# Interface mutations in a nanobody designed against a Bro-N domain-containing protein

Target sequence, from a Microbacteriaceae Bro-N domain-containing protein: MWPAWFPASCPPTDAVPASGVFYRLAANNPPVEEDFRSWMEEEMLGLRRRTWSVGRDCQASACSVFDDEAEVLRLREASGATRSRSVVSGDITGSGVMKHTPSGRNASHHSWWRPLNDTAWTRFA

Starting nanobody (VHH) sequence: QVQLQESGGGLVQAGGSLRLSCAVSGINADLGVAYWYRQAPGKQRELVAIIGVLGSTNYADSAKGRFTISRDNTKNTVYLQMDNLKPEDTAVYYCNARNLFGNYWGQGTQVTVSS

Modelled complex:
Amino acid sequence: MWPAWFPASCPPTDAVPASGVFYRLAANNPPVEEDFRSWMEEEMLGLRRRTWSVGRDCQASACSVFDDEAEVLRLREASGATRSRSVVSGDITGSGVMKHTPSGRNASHHSWWRPLNDTAWTRFA
Amino acid sequence: QVQLQESGGGLVQAGGSLRLSCAVSGINADLGVAYWYRQAPGKQRELVAIIGVLGSTNYADSAKGRFTISRDNTKNTVYLQMDNLKPEDTAVYYCNARNLFGNYWGQGTQVTVSS
């Protein structure tokens, strides 16, 4: 069951069942559920001033995760705003779907569409 | 229940302007992330513009420079100012509000642009 606010035709039909260990920056250590919000959720809560292009609505509804820890470490060090965050990892197997969505310097980036009441976030440490 | 009411559509000559409004009402009614879509006869519904809770915006290429999305949080209302209208802008325009409770649609308002 997907969150009620997912856009039409989201997740994409070419997404695959989520599996494997992934990395993410978290503001809290240990991480809390709020560390796994999509851009869409942050925007709906008034927590970010981000926009996405008209065609990226579905990807903006996913949680960003990375399969390469070194990439996430470089992302953490790239900005003062992220430098205090923790790199956390967890196995997302069995929770929702994912798609490899690389961009620019983020070759290991994946979009993880989390189902309603996802508990896989609790595996991150 | 959240309800969305569009208004402001109508017939206008090419080069003219219209301002669409969408008021959101009901218990727990907030605009959240607000959208304008349109659907021309025989075509798929297409996204025209997005406005976030803090006022960030994005536009489809066909709307850039001519349309302006805005919101008034005190009236719980989203607007679409449409300038320099062209016959290809003829469509039913729909507002859409997404918040943590759901994904809500209005019934649409017809915009007809004559040459």

The site on the target comprised helical residues, including Met40, Glu43, Met44, Leu45 and Asp57, and two loop segments, Ala4 to Pro7 and Gly46 to Val54. Numbering is sequential along each chain, and residues belong to the nanobody unless assigned to the target. All structures, and every effect of a mutation on binding, were computed rather than measured.

In the starting model, CDR1 placed Val33 against target Glu43 and Met44, while Tyr35 hydrogen-bonded to target Asp57. CDR2 followed the target from Glu43 to Val54, assisted by framework Leu47. In CDR3, Arg98 formed a salt bridge with target Asp57, Leu100 lay against target Met44 and Leu45, and Asn103 hydrogen-bonded to the backbone of target Phe6. Each mutant was made from, and compared with, the current lead, initially this design.

## CDR2 and the residues facing target Asp57

The Leu54Phe/Tyr59Val mutant was predicted to be neutral and was not retained. Like leucine, Phe54 lay against target Gly46 and Arg49, but it also reached target Arg48 and made backbone hydrogen bonds to target Glu43 and Arg49. Ser56 gained a hydrogen bond to target Arg49, whereas Val53 lost contact with target Gly46. Position 59 only grazed target Val54 with either side chain. The rearranged contacts thus brought no net predicted gain.

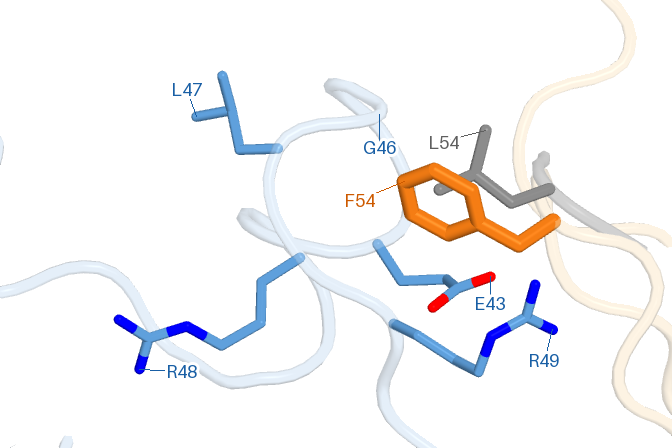
Leu54Phe beside target Glu43 and Gly46 to Arg49, with the old side chain in gray, the new one in orange and target residues in blue. Throughout, dashed lines are the polar contacts of just the one model drawn; the text counts only contacts that most of the models share.

Combining Tyr35Leu, Gly52Ser and Ser56Thr was predicted to destabilize the complex severely. No reliable binding mode emerged, so only the former contacts could be interpreted. Leucine could not reproduce the hydrogen bond from Tyr35 to target Asp57. Gly52 and Ser56 had both bordered target Glu43, the latter hydrogen-bonding to it, and added bulk may have crowded that spot.

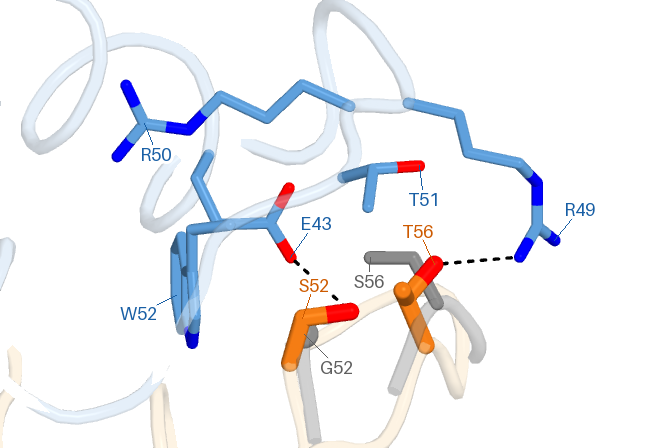
Ser56Thr and Gly52Ser with target Glu43 and Arg49 to Trp52.

Pairing Leu54Phe with Arg98Lys gave a much lower predicted affinity, and the nanobody could not be placed with confidence. Arg98 had paired with target Asp57 and rested on target Pro7. Because Phe54 had been tolerated earlier, suspicion fell on the lysine, which keeps the charge but lacks arginine's broad, flat hydrogen-bonding group.

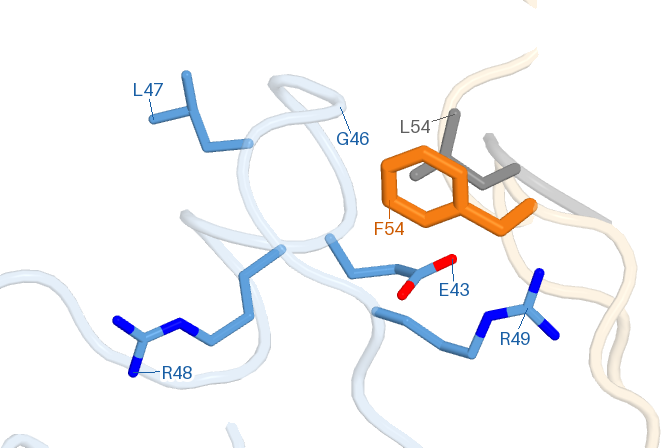
Leu54Phe with target Glu43, Gly46, Arg48 and Arg49.

Tyr35His with Gly102Arg was predicted to be strongly deleterious and left the interface undefined. Histidine may have been too short to reach target Asp57 as tyrosine had. Gly102 had skimmed target Ala4 and Trp5, and a long, charged side chain there could have crowded them or altered the CDR3 backbone.

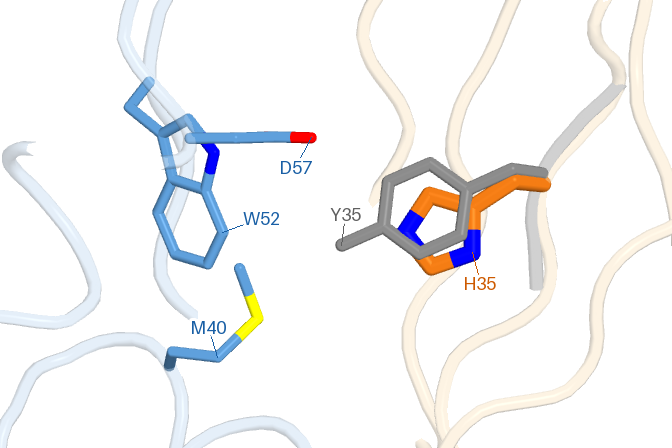
Tyr35His with target Met40, Trp52 and Asp57.

The Val53Lys/Arg98Lys mutant was inferior by the score, so the starting design remained the current lead. Its contacts could not be assigned reliably. Val53 had lain against target Met44 and Gly46, a largely nonpolar setting that may suit lysine poorly. The result was also consistent with a preference for arginine opposite target Asp57.

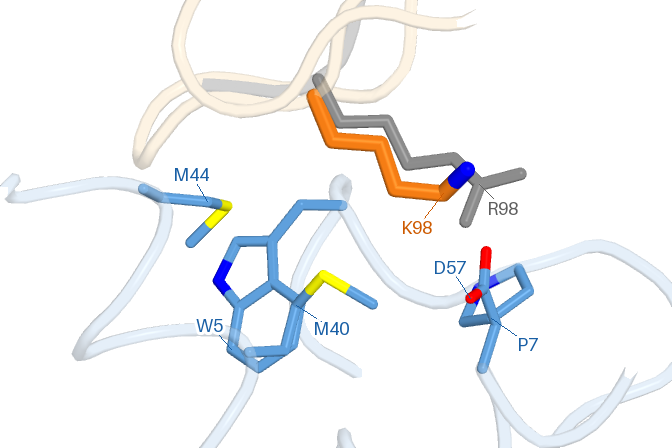
Arg98Lys with target Trp5, Pro7, Met40, Met44 and Asp57.

## The target's helical face and flanking loops

Together, Tyr35Phe, Thr57Gly and Asn103Gln were predicted to be beneficial, and this mutant became the current lead. Without the hydroxyl, Phe35 gave up the hydrogen bond to target Asp57 and instead met target Met40, a suitable partner for a nonpolar ring. Gln103 preserved the bond to the backbone of target Phe6, and position 57 stayed in marginal contact with target Thr51. Position 35 showed the clearest change, but its contribution was not isolated.

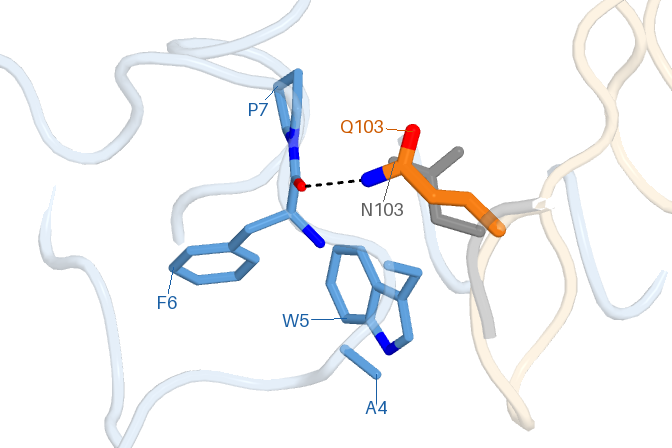
Asn103Gln with target Ala4, Trp5, Phe6 and Pro7.

Adding Val33Ile and Leu54Phe left predicted affinity essentially unchanged, and the current lead stood. Ile33 kept the contacts with target Glu43 and Met44 and extended to target Trp52. Phe54 again made backbone hydrogen bonds to target Glu43 and Arg49. However, Phe35 parted from target Met40 and Val53 from target Gly46, which may have offset these gains.

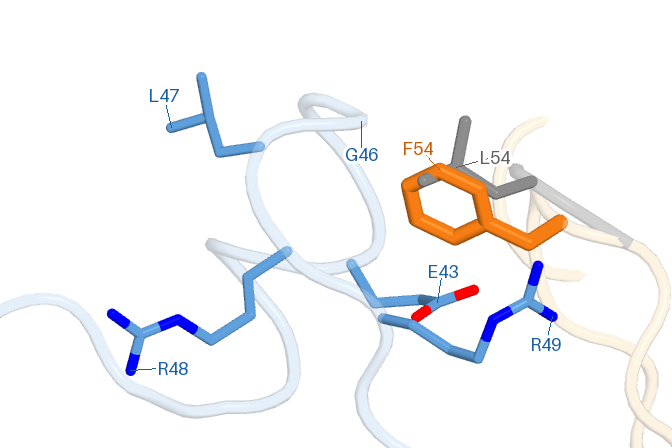
Leu54Phe alongside target Glu43 and Gly46 to Arg49.

Leu54Phe with Leu100Ile was predicted to stabilize the complex, and both mutations were carried forward. Phe54 spread across target Glu43, Gly46, Arg48 and Arg49, with the same backbone hydrogen bonds as before, and Ser56 bonded to target Arg49. Ile100 contacted target Met44 and Leu45, as leucine had. Since Phe54 had brought no gain in other pairings, the β-branched isoleucine may have fitted this hydrophobic patch better, or the two mutations may have cooperated.

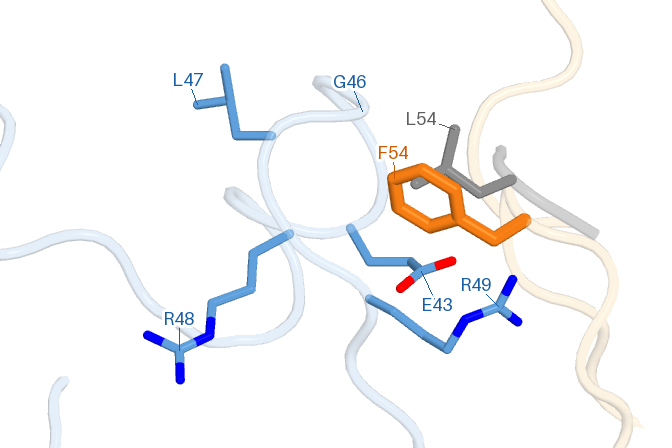
Leu54Phe with target Glu43, Gly46, Leu47, Arg48 and Arg49.

The Val33Ile/Gln103Asn mutant was far inferior by the score and yielded no dependable model of the complex. Val33 had sat against target Met40, Glu43 and Met44, while Gln103 in the current lead bonded to the backbone of both target Ala4 and Phe6. A shorter amide might have lost some of that reach, but both new residues had been tolerated before, and the size of the drop was unexplained.

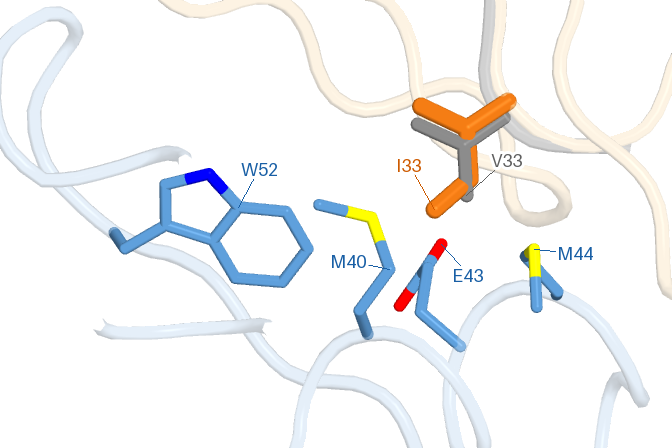
Val33Ile with target Met40, Glu43, Met44 and Trp52.

Predicted affinity was lower with Val33Met, Asn58Ser and Gln103Ser. Met33 exchanged target Met40 for target Trp52, and Ser58 gained a hydrogen bond to that tryptophan's backbone. Ser103, probably too short, lost the bonds to target Ala4 and Phe6. Elsewhere, Phe54 lost its backbone bond to target Arg49 and Ile100 its contact with target Met44, so the losses apparently outweighed the gains.

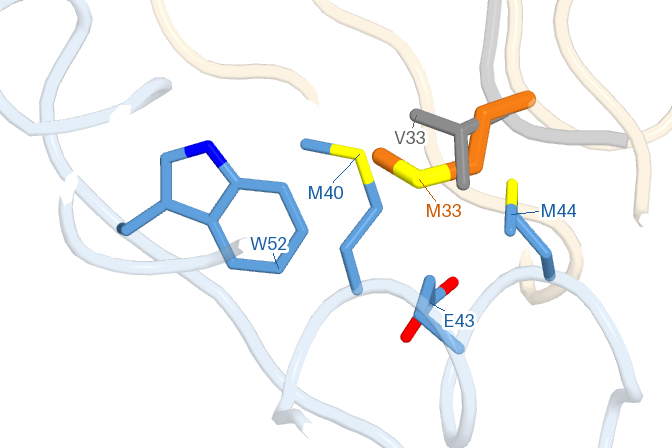
Val33Met with target Met40, Glu43, Met44 and Trp52.

Introducing Val53Asp, Phe54Pro and Ile100Leu was predicted to be highly deleterious, with no trustworthy binding geometry. Positions 53 and 54 had both made backbone hydrogen bonds to target Glu43. Aspartate would bring a like charge near that glutamate, while proline lacks a backbone NH and restricts loop shape. The reversion at position 100, facing target Met44 and Leu45, may have added to the cost.

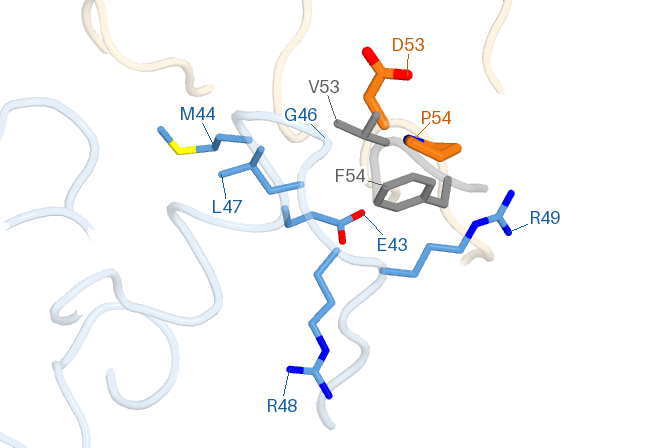
Phe54Pro and Val53Asp with target Glu43, Met44 and Gly46 to Arg49.

## CDR3 and the surfaces around target Trp5 and Trp52

Phe101His with Gln103Asn was predicted to destabilize the complex. Either ring at position 101 only brushed target Ala4. Asn103 kept the hydrogen bond to the backbone of target Phe6 and leaned on target Trp5, but lost the bond to target Ala4. That loss may have mattered in this background, although the two mutations were not separated.

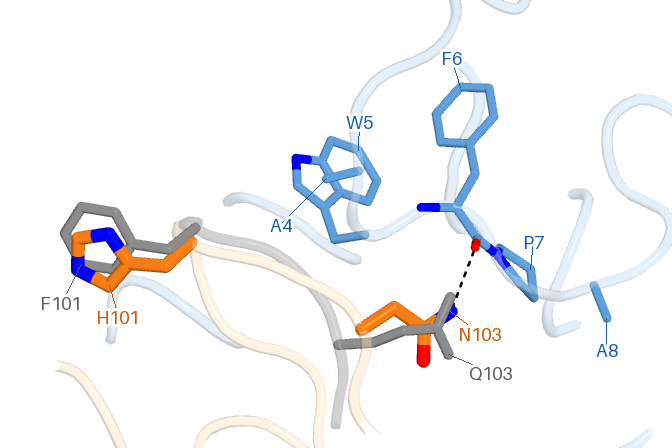
Gln103Asn and Phe101His with target Ala4 to Ala8.

For Ile50Phe with Arg98Ser, predicted affinity was far lower and the binding mode uncertain. Serine could not replace the salt bridge from Arg98 to target Asp57, and was unlikely to cover target Trp5 and Pro7 as arginine had. Phenylalanine may also have been too large for the space that Ile50 occupied beside target Val54.

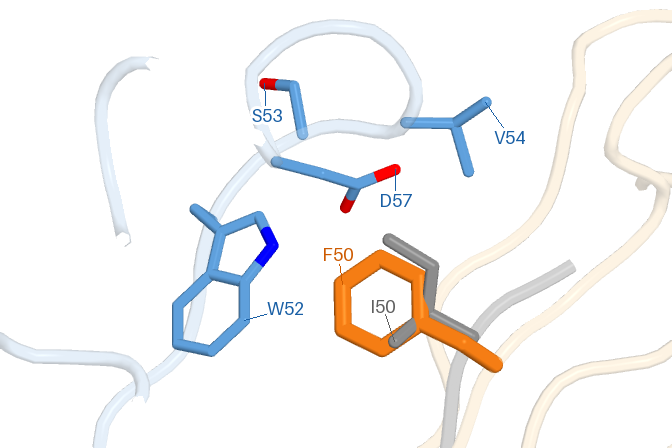
Ile50Phe with target Trp52, Ser53, Val54 and Asp57.

The combination of Val33Ile, Ile100Met and Gln103His was predicted to be strongly deleterious, leaving the current lead in place. No credible complex was obtained. Val33 and Ile100 had both contacted target Met44, so reshaping them together may have disturbed their shared packing. Histidine might also have failed to mimic the bonds from Gln103 to the backbone of target Ala4 and Phe6.

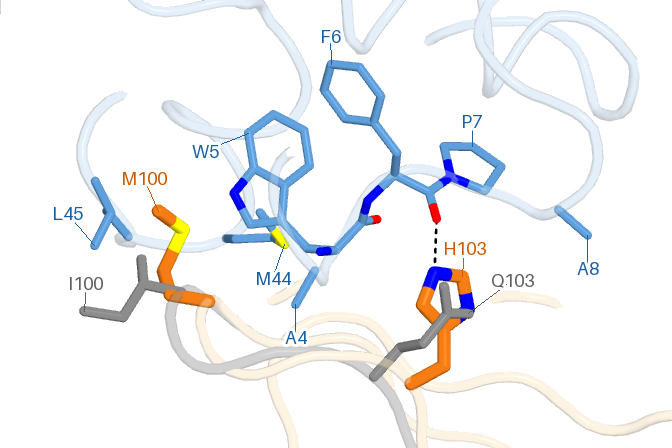
Gln103His and Ile100Met with target Ala4 to Ala8, Met44 and Leu45.

The Val33Ile/Phe101His mutant was superior by the score and became the current lead. Ile33 retained target Met40, Glu43 and Met44 and added target Trp52, whereas His101, like phenylalanine, scarcely met target Ala4. Fuller hydrophobic packing at position 33 was a plausible explanation. However, each mutation had also appeared in inferior mutants, so any benefit seemed to depend on the accompanying residues.

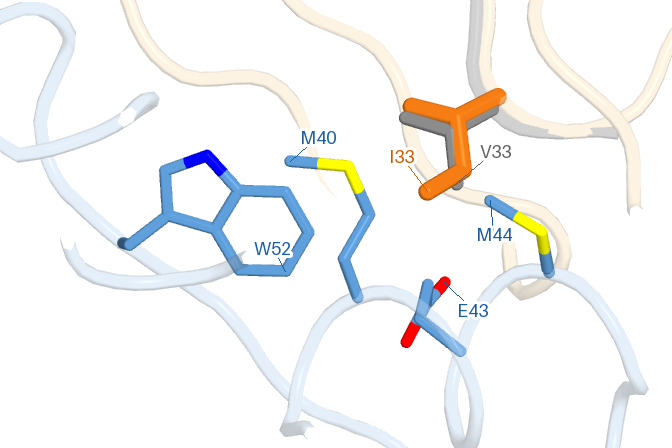
Val33Ile among target Met40, Glu43, Met44 and Trp52.

Phe54Gln, Asn58Gln and Gly102Glu were jointly predicted to destabilize the complex greatly, and the new contacts could not be resolved. Gln54 removed the ring that had lain along target Glu43, Gly46, Arg48 and Arg49, whereas Asn58 had been peripheral. As with the earlier arginine, replacing Gly102 may have strained CDR3 or crowded target Ala4 and Trp5.

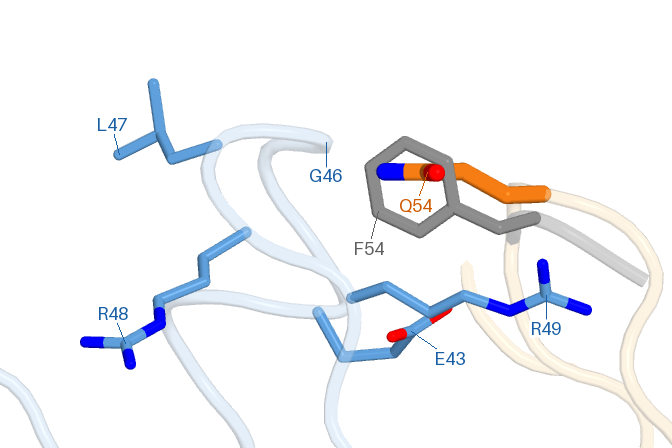
Phe54Gln with target Glu43 and Gly46 to Arg49.

With Ala34Leu and Gln103Asn, predicted affinity was higher, and both mutations were kept. Position 34 had no persistent target contact before or after. Asn103 held the hydrogen bond to the backbone of target Phe6 but lost that to target Ala4, so the contacts did not explain the gain. Leu34 may have acted indirectly, through packing within the nanobody, but it was not tested alone.

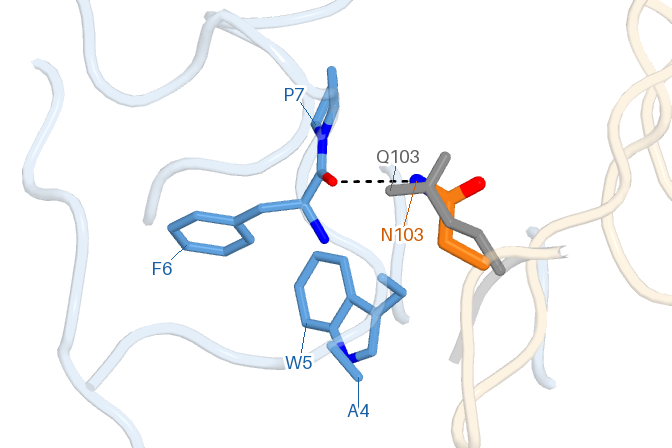
Gln103Asn with target Ala4, Trp5, Phe6 and Pro7.

## The whole interface

The Ala34Leu/Gln103Asn mutant was the best design overall, far superior to the start by the score, with a confidently modelled interface. It carried Val33Ile, Ala34Leu, Tyr35Phe, Leu54Phe, Thr57Gly, Leu100Ile and Phe101His, while position 103 had returned to asparagine.

Final nanobody sequence: QVQLQESGGGLVQAGGSLRLSCAVSGINADLGILFWYRQAPGKQRELVAIIGVFGSGNYADSAKGRFTISRDNTKNTVYLQMDNLKPEDTAVYYCNARNIHGNYWGQGTQVTVSS

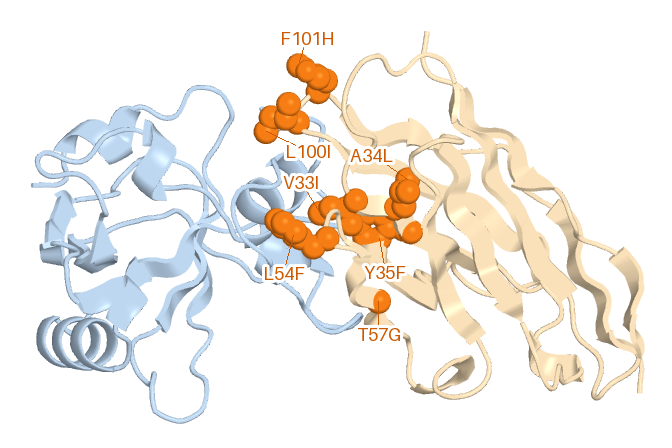
The whole final complex, with the target in pale blue, the nanobody in pale orange and side chains that differ from the start as orange spheres.

The predictions favored branched hydrophobic side chains against the target helix: Ile33 spanning target Glu43, Met44 and Trp52, Val53 on target Glu43 and Met44, and Ile100 on target Trp5, Met44 and Leu45. Leu47, Ile50 and Ala60 supplied further nonpolar contact around target Val54. Along the target loop from Gly46 to Arg49, the favored arrangement combined an aromatic Phe54, backbone hydrogen bonds from positions 53 and 54 to target Glu43, and a small polar Ser56 bonding to target Arg49.

In CDR3, the predictions favored Arg98 opposite target Asp57 and an amide at position 103 for the backbone of target Phe6, with the choice of asparagine or glutamine depending on context. Phenylalanine sufficed at position 35, where the tyrosine hydrogen bond was dispensable.

The models disfavored mutants that replaced Arg98 or Gly102, put a charge at position 53, placed proline or glutamine at 54, used leucine or histidine at 35, or introduced phenylalanine at 50. Because every mutation was tested alongside others, these predicted preferences apply most securely to the combinations in which they arose.